# Side-chain recognition between a minibinder and a DNA repair methyltransferase

The target is methylated-DNA--protein-cysteine methyltransferase from a Deltaproteobacteria bacterium, or possibly one domain of it. Its partner is a 64-residue minibinder that engages it through two helices.

Target sequence: MYFAKSYKSPIGVWWLIGTEKGLLRVGRGEEFIQKMKSLFRPLCFEKWPLPEALEEFEGYFKKEIKSFKTPLLLEGTFFQKKVWEKVKGIPWGETRSYKEIAEAIEKPKALRAIGRALGANPLPIFIPCHRVVSKKGLGGFSLGVELKIWLLKHEGAIP

Starting binder sequence: QIDFDRLFAGLNIVNEQLQEMAEYEIEQASEDDEDLTEEARIAQSLVAAMEDVYQALLELRRAR

Predicted starting complex, target first:
């Protein structure tokens, strides 16, 4: 059984998708939740099995929670999971370059593949891909560069 | 009965090999030109296609 819960944030409505075992997807907006209804059938909106996940997400936007303990149910290739696990470890207020991630997973030539894995991140914020930046600037972000800036400023990682 | 665990293990092996091929082809191309060679472009397309297959099989498993 799959469940969905919304959260109204200062930057829009977020949706969390999960099971009793943990989170599967996080995203923003109506287009996202319509896609989740197509992918997770049936999707139940009436009960939410992960109250701590919602509390942590709310706490993140209030700057009360700077790291997450909610279990994440990661679905992807071993390479994608390696990238996501390293990114998950980047602390609040810090950034890493794509090259630093590549070196940390022992694949220093895999920058394009890392970019694809970050773009496929199923759990933005919980896996903080917005904290991965290029040496010349912010780099890309699957939810848009303006949201990336907002999150980095929120965390004090940029002025 | 489909053994999804074994199937995904095999797909991860293929994914790793395709990524190594793409890295090799990109390295050969970057020595002479900023643009990707045909070989590098195809190798990158194969990696992307394998990721799509992986995702589609995850959807099949959920449907059962």
């Amino acid at each position: 059984m799959y469940f969905a819960k919304s959260y109204k944030s200062p930057i829009g409505v977020w949706w969390l998708i999960g099971t009793e075992k943990g989170l599967l997807r996080v995203g923003r907006g109506e287009e996202f939740i319509q896609k989740m209804k197509s992918l997770f059938r049936p999707l139940c909106f009436e009960k939410w099995p992960l109250p701590e996940a919602l509390e942590e997400f709310e706490g993140y936007f209030k700057k009360e929670i700077k790291s997450f303990k909610t279990p994440l149910l990661l679905e992807g290739t071993f390479f994608q999971k390696k990238v996501w696990e390293k990114v998950k470890g980047i602390p609040w207020g810090e950034t890493r370059s794509y090259k630093e991630i590549a070196e940390a997973i022992e694949k220093p030539k895999a920058l394009r593949a890392i970019g694809r894995a970050l773009g496929a991140n199923p759990l933005p914020i919980f896996i903080p891909c917005h904290r991965v930046v290029s040496k010349k600037g912010l780099g890309g972000f699957s939810l848009g560069v303006e949201l990336k800036i907002w999150l980095l400023k929120h965390e004090g990682a940029i002025p | 009965q489909i053994d999804f665990d074994r199937l995904f293990a095999g797909l991860n092996i293929v994914n790793e090999q395709l990524q190594e091929m793409a890295e090799y082809e990109i390295e050969q191309a970057s020595e002479d030109d900023e643009d990707l060679t045909e070989e590098a472009r195809i190798a990158q397309s194969l990696v992307a296609a394998m990721e799509d297959v992986y995702q589609a099989l995850l959807e099949l498993r959920r449907a059962r």

The site on the target has three parts. In the middle, a loop bearing Glu75, Gly76 and Thr77 leads into a helix at Phe78 and Phe79, offering backbone hydrogen-bonding groups beside aromatic rings. One flank is basic, with Lys107, Lys109, Arg112 and Arg116. The other combines Tyr2, Leu39 and Phe40 with the charged Arg25.

All structures and effects described here come from computation, and none has been measured in an experiment. Each mutant is made from and compared with the reference, the best design so far, which is initially the starting binder.

## Q44K and V47Y

The Q44K/V47Y mutant is predicted to bind less tightly than the reference. In the binder's second helix, Val47 rests against target Arg116, while Gln44 grazes target Arg112 and Arg116. The mutant cannot be placed reliably, so its contacts are unknown. Charge repulsion from lysine and crowding by tyrosine are both plausible causes.

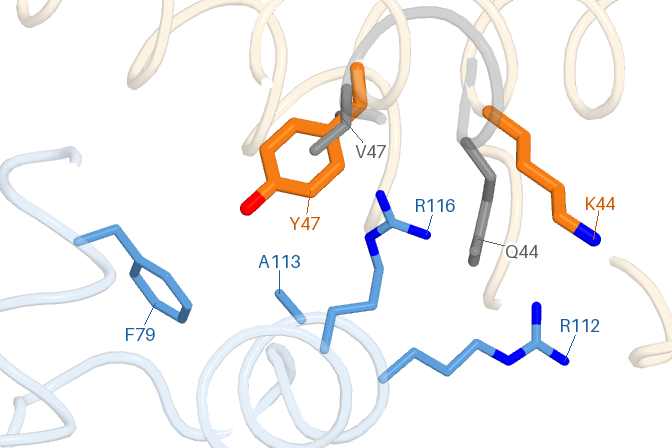
Q44K and V47Y near target Arg112 and Arg116, with old side chains in gray, new ones in orange and target residues in blue. Throughout, dashed lines are the polar contacts of just the one model drawn; the text follows the consensus of the predictions, so the two can differ.

## N12L and R61V

With N12L and R61V, the modelled complex seems far more loosely bound, and its arrangement is uncertain. Asn12, in the binder's first helix, lies against target Phe78 and hydrogen-bonds to its backbone, which a leucine side chain cannot do. Binder Arg61 only brushes target Glu75, making N12L the likelier cause, although the pair does not separate them.

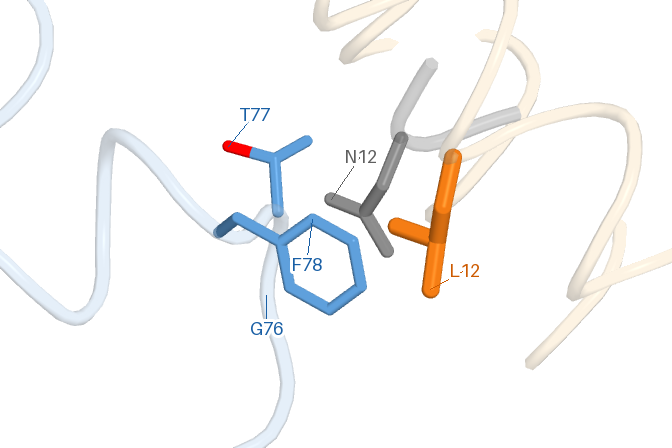
N12L beside target Gly76, Thr77 and Phe78.

## Q19S and E27Q

The Q19S/E27Q mutant is classed as affinity-reducing in the prediction. Along the first helix, binder Gln19 meets target Phe79, and binder Glu27 forms a salt bridge with target Lys109. No dependable structure emerges, but serine may be too short to reach the ring, and glutamine lacks the charge for the bridge.

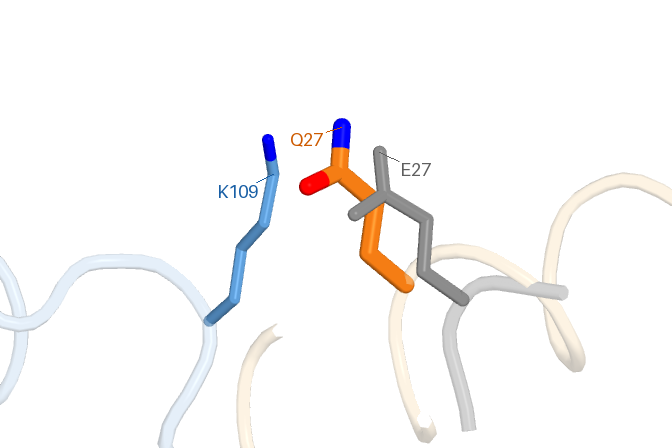
E27Q beside target Lys109.

## L36W and E59Q

For L36W with E59Q, the computed verdict is a loss. Leu36, in the binder's loop, touches target Arg112, and Glu59, in its second helix, touches target Leu39. With the mutant's position unresolved, the contacts cannot show whether added bulk or lost charge matters.

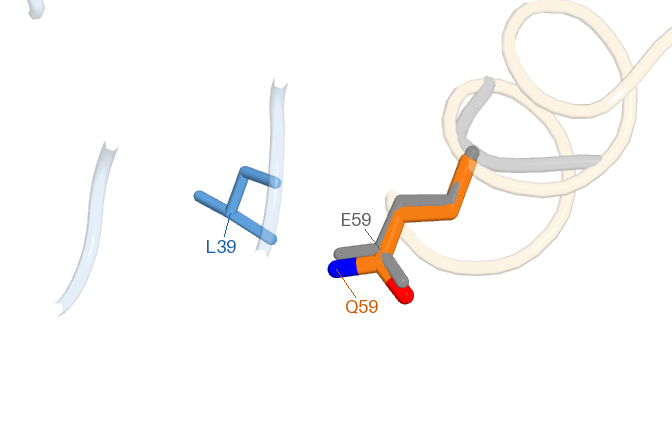
E59Q beside target Leu39.

## A48Q

The predicted binding outlook for A48Q is likely neutral. Ala48, in the binder's second helix, has no persistent partner, and the longer glutamine just reaches target Arg116. So marginal a contact apparently adds little, and the replacement is not kept.

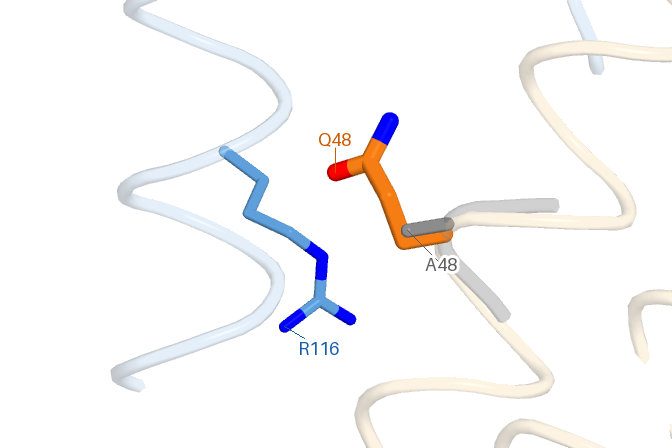
A48Q beside target Arg116.

## R62D

The model suggests that R62D leaves affinity about where it was. Near the binder's C terminus, Arg62 contacts target Tyr2 and Phe40, hydrogen-bonds to the Leu39 backbone and pairs with Glu75, but sits close to the like charge of Arg25. Aspartate retains the Phe40 contact and inverts the electrostatics, pairing with Arg25 while facing Glu75.

Elsewhere, the first helix gains packing contacts, but binder Glu27 loses its salt bridge. Between opposite target charges, either sign seems to bring both attraction and repulsion. The reference stands.

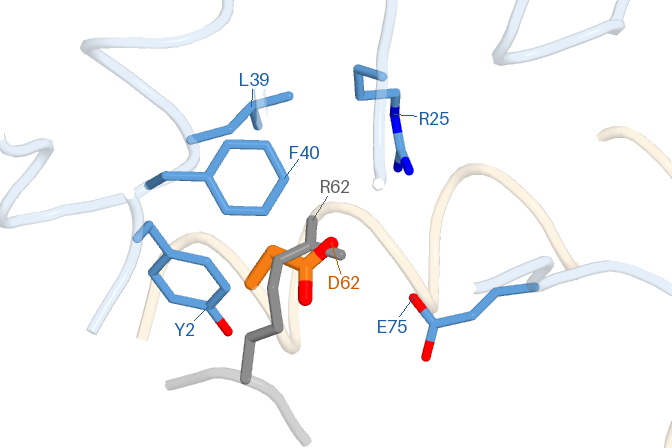
R62D among target Tyr2, Arg25, Leu39, Phe40 and Glu75.

## Q19Y

The Q19Y mutant is expected to bind less tightly than the reference. Tyrosine could in principle stack on target Phe79, the partner of binder Gln19, yet no trustworthy binding mode results. The space may suit a slender, flexible side chain better than a rigid ring.

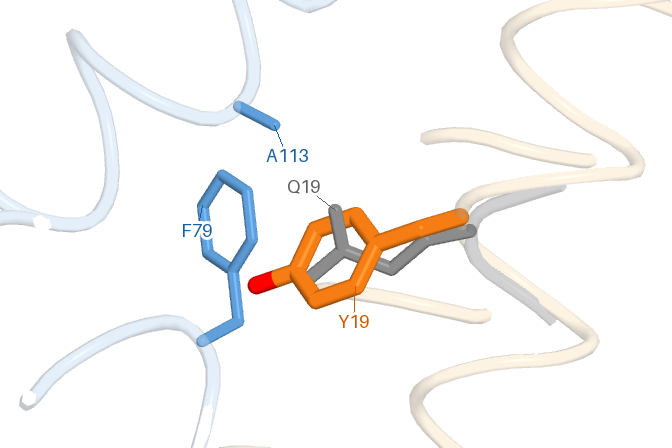
Q19Y near target Phe79 and Ala113.

## Q44H

With Q44H, the modelled complex seems about as tightly bound as before. Binder Gln44 skims target Arg112 and Arg116, whereas histidine settles against Arg112. This polar, mostly uncharged ring appears to be tolerated by the basic flank without clear benefit, and is not carried forward.

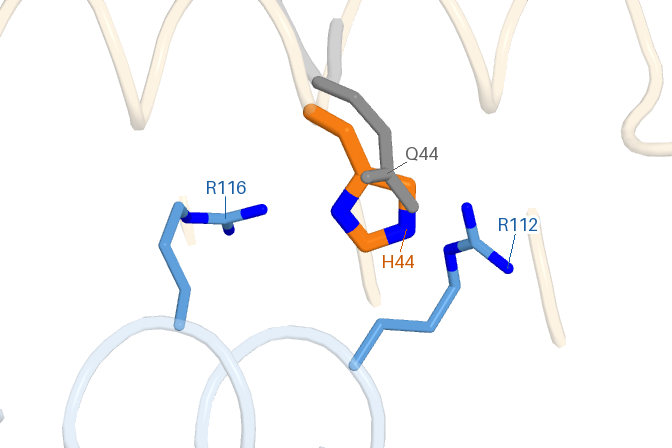
Q44H near target Arg112 and Arg116.

## N12I

N12I is predicted to be strongly affinity-reducing and leaves the binder without a well-defined position. Isoleucine is similar in size to binder Asn12, but lacks the amide that bonds to the backbone of target Phe78. This single replacement suggests that hydrophobic surface cannot substitute for that bond, even beside an aromatic ring.

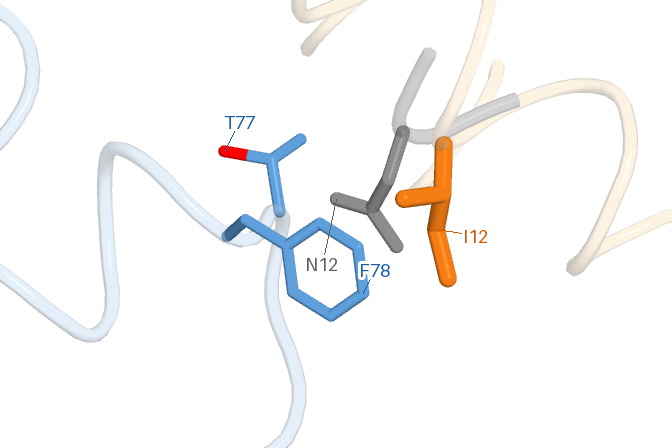
N12I beside target Thr77 and Phe78.

## Q19Y and E51Q

Combining Q19Y with E51Q gives a large computed loss, with no reliable geometry. Besides altering the contact with target Phe79, it removes the charge by which Glu51, in the binder's second helix, pairs with target Arg116. The setback exceeds that of Q19Y alone, which suggests that the salt bridge contributes.

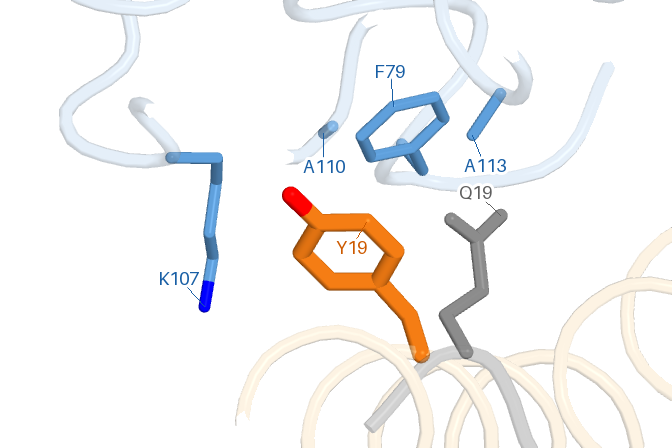
Q19Y among target Phe79, Lys107, Ala110 and Ala113.

## Y54P and E59H

For Y54P with E59H, the predicted binding outlook is strongly negative. Binder Tyr54 covers target Gly76 and Thr77 and hydrogen-bonds to the Gly76 backbone. Proline offers neither the ring nor the hydroxyl and probably distorts the second helix. The new contacts are uncertain, however, and replacing binder Glu59 beside target Leu39 may share the blame.

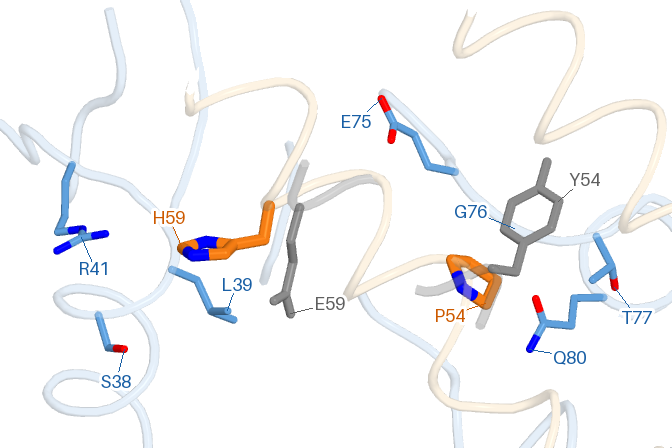
Y54P and E59H near target Leu39, Glu75, Gly76 and Thr77.

## V47W

The model suggests that V47W lowers affinity. A large indole replaces the binder's compact valine against target Arg116, and no convincing fit is found. Although aromatic rings often pair well with arginine, this result and the earlier mutant containing V47Y are both consistent with limited room.

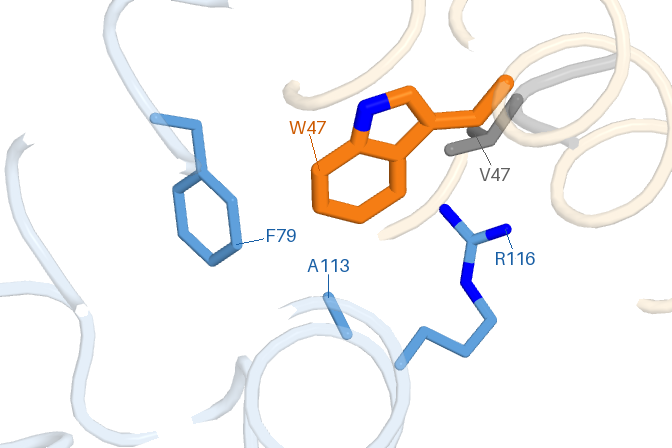
V47W near target Phe79, Ala113 and Arg116.

## N15H and E51D

The N15H/E51D mutant is predicted to bind more tightly than the reference. In the first helix, binder Asn15 touches target Thr77, while histidine reaches Phe79 as well. Binder Asp51 preserves the salt bridge to target Arg116 with a shorter side chain, though the bridge from binder Glu27 to target Lys109 disappears.

Broader ring packing, a less flexible ion pair or both could explain the gain. Both replacements enter the new reference.

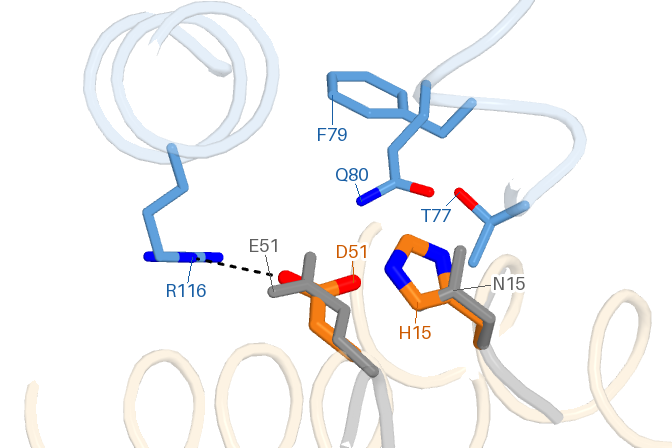
N15H and E51D with target Thr77, Phe79, Gln80 and Arg116.

## Q44L

With Q44L, the modelled complex seems more loosely bound. In the current reference, binder Gln44 both lies against target Arg112 and hydrogen-bonds to it. Leucine keeps only the packing. Binder Glu27 and Leu36 regain contacts with target Lys109 and Arg112, respectively, but these apparently fail to repay the lost bond.

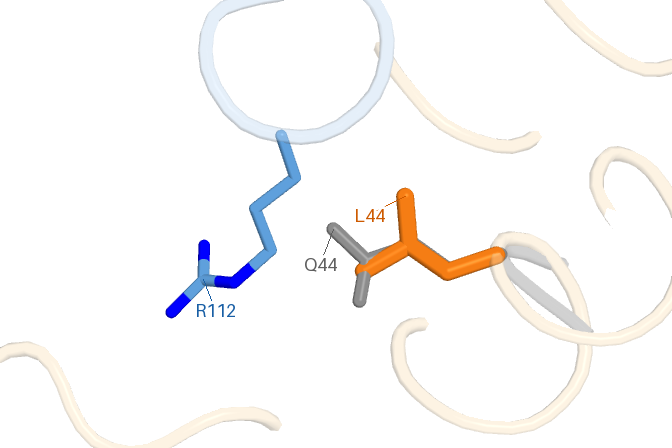
Q44L beside target Arg112.

## E23M and A48Q

The prediction classes E23M with A48Q as strongly affinity-reducing, and yields no secure placement. Glu23, in the binder's first helix, nestles among target Lys107, Lys109 and Ala110, where methionine would forfeit charge complementarity. Binder Ala48 now touches target Arg116, so the earlier tolerance of glutamine may no longer hold.

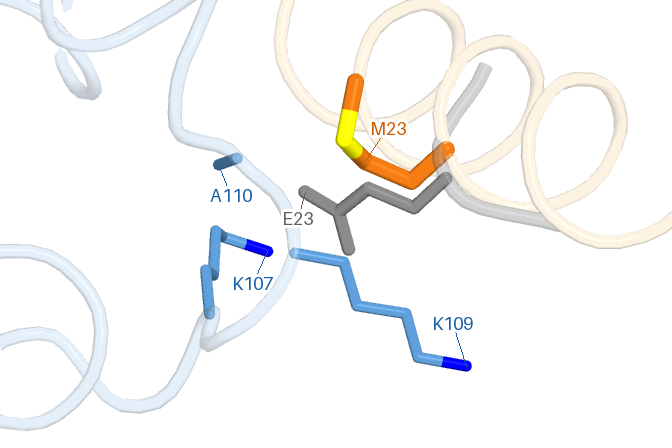
E23M near target Lys107, Lys109 and Ala110.

## R62W

For R62W, the computed verdict is a large gain. Binder Arg62 touches target Phe40 and pairs with Glu75, but lies near the positive Arg25. Tryptophan spreads across target Arg25, Leu39 and Phe40 and hydrogen-bonds to Glu75. In addition, binder Ala63 forms a backbone-to-backbone hydrogen bond with target Leu39, and binder Glu16 meets target Phe78.

The neutral indole plausibly escapes the repulsion that both arginine and aspartate encounter, while supplying a broad surface and a hydrogen-bond donor. This mutant becomes the reference.

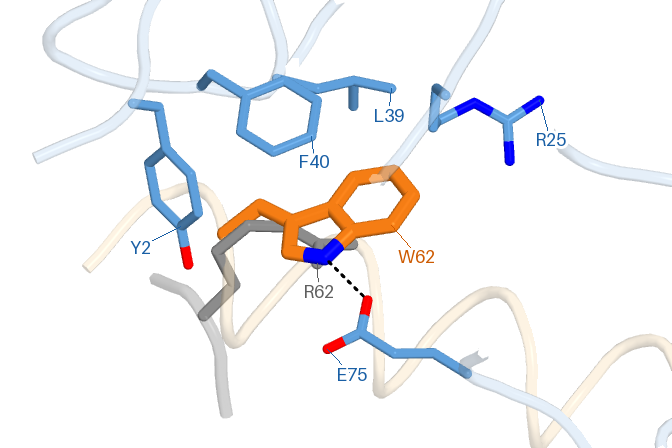
R62W among target Tyr2, Arg25, Leu39, Phe40 and Glu75.

## N12Y and H15L

The expected effect of N12Y with H15L on binding is strongly negative. Binder Asn12 and His15 together cover target Thr77, Phe78 and Phe79, and the mutant has no credible docked arrangement. Losing the bond to the Phe78 backbone would fit the other Asn12 replacements, but removal of the histidine ring may also count.

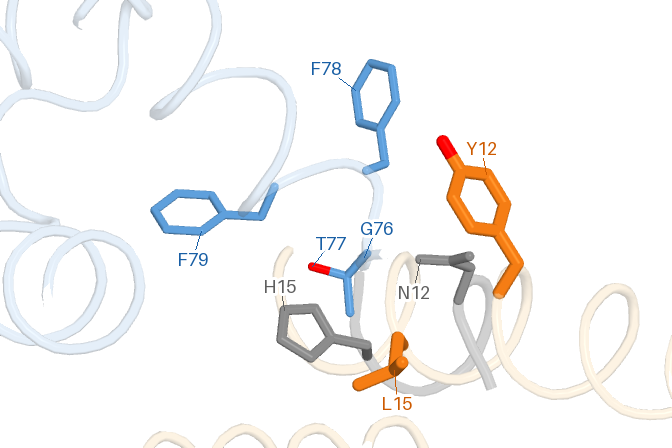
N12Y and H15L beside target Gly76, Thr77, Phe78 and Phe79.

## L58F

The model puts affinity far lower after L58F. Leu58, in the binder's second helix, rests on target Glu75, and phenylalanine extends to Gly76. Binder Trp62 gains packing against target Glu75, but binder Tyr54 loses its hydrogen bond to the Gly76 backbone. The larger ring seems to add contact at the expense of a more valuable neighbouring interaction.

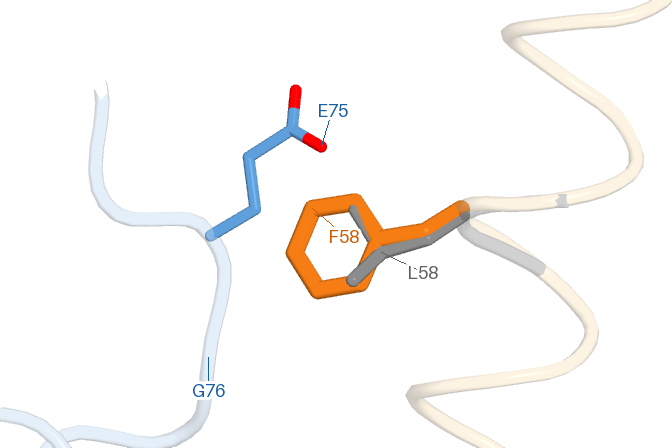
L58F beside target Glu75 and Gly76.

## W62R and A63G

The W62R/A63G mutant is predicted to bind far less tightly than the reference. Arginine restores the salt bridge to target Glu75, but gives up packing against Arg25 and Leu39 and brings back the like-charge encounter. Binder Gly63 does not maintain the backbone bond to target Leu39. Binder Glu16 also leaves target Phe78, and binder Glu23 loses a salt bridge to target Lys107.

Undoing R62W could account for much of the loss, while glycine may further loosen the helix end. Neither replacement is kept.

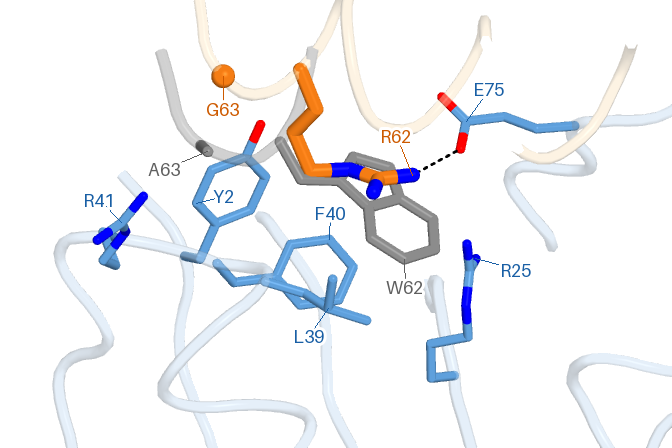
W62R and A63G near target Arg25, Leu39, Phe40 and Glu75.

## The design carrying N15H, E51D and R62W

The best design overall carries N15H, E51D and R62W. It is predicted to bind far better than the starting binder, and its interface is modelled with confidence.

Final binder sequence: QIDFDRLFAGLNIVHEQLQEMAEYEIEQASEDDEDLTEEARIAQSLVAAMDDVYQALLELRWAR

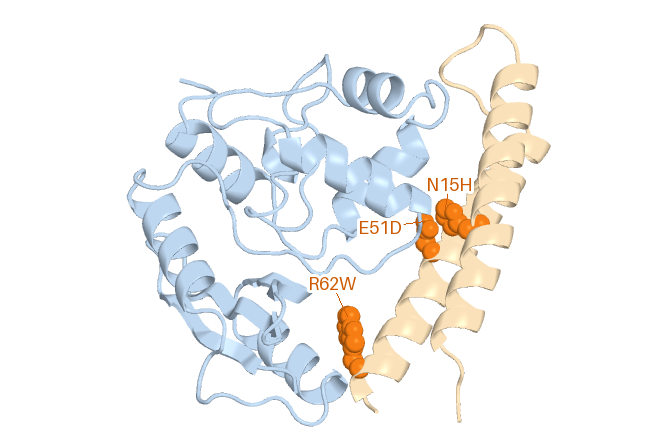
The whole final complex, with the target in pale blue, the binder in pale orange and side chains that differ from the start as orange spheres.

## What the target wants from a binder

At the centre of the site, the predictions favor side chains that hydrogen-bond to the target backbone: binder Asn12 to Phe78, and binder Tyr54 to Gly76. Around them, binder His15 and Gln19 pack against target Phe79, and Leu58 appears compact enough to leave the tyrosine's bond intact.

On the basic flank, they favor acidic and polar binder residues: Glu23 among the lysines, Gln44 bonded to target Arg112, and a carboxylate at position 51 facing target Arg116. The advantage of Asp51 is seen only together with His15. On the other flank, the clearest predicted gain comes from binder Trp62, a neutral ring that packs broadly and donates a hydrogen bond between opposite target charges.

The predictions argue against hydrophobic or aromatic replacements for binder Asn12, large rings at positions 19, 47 and 58, leucine at 44 and a charge in place of Trp62. Proline at 54 and removal of the acids at 23 or 51 also look unfavorable, though that evidence comes from paired replacements. Added contact appears most useful where it leaves the hydrogen bonds to the target backbone undisturbed.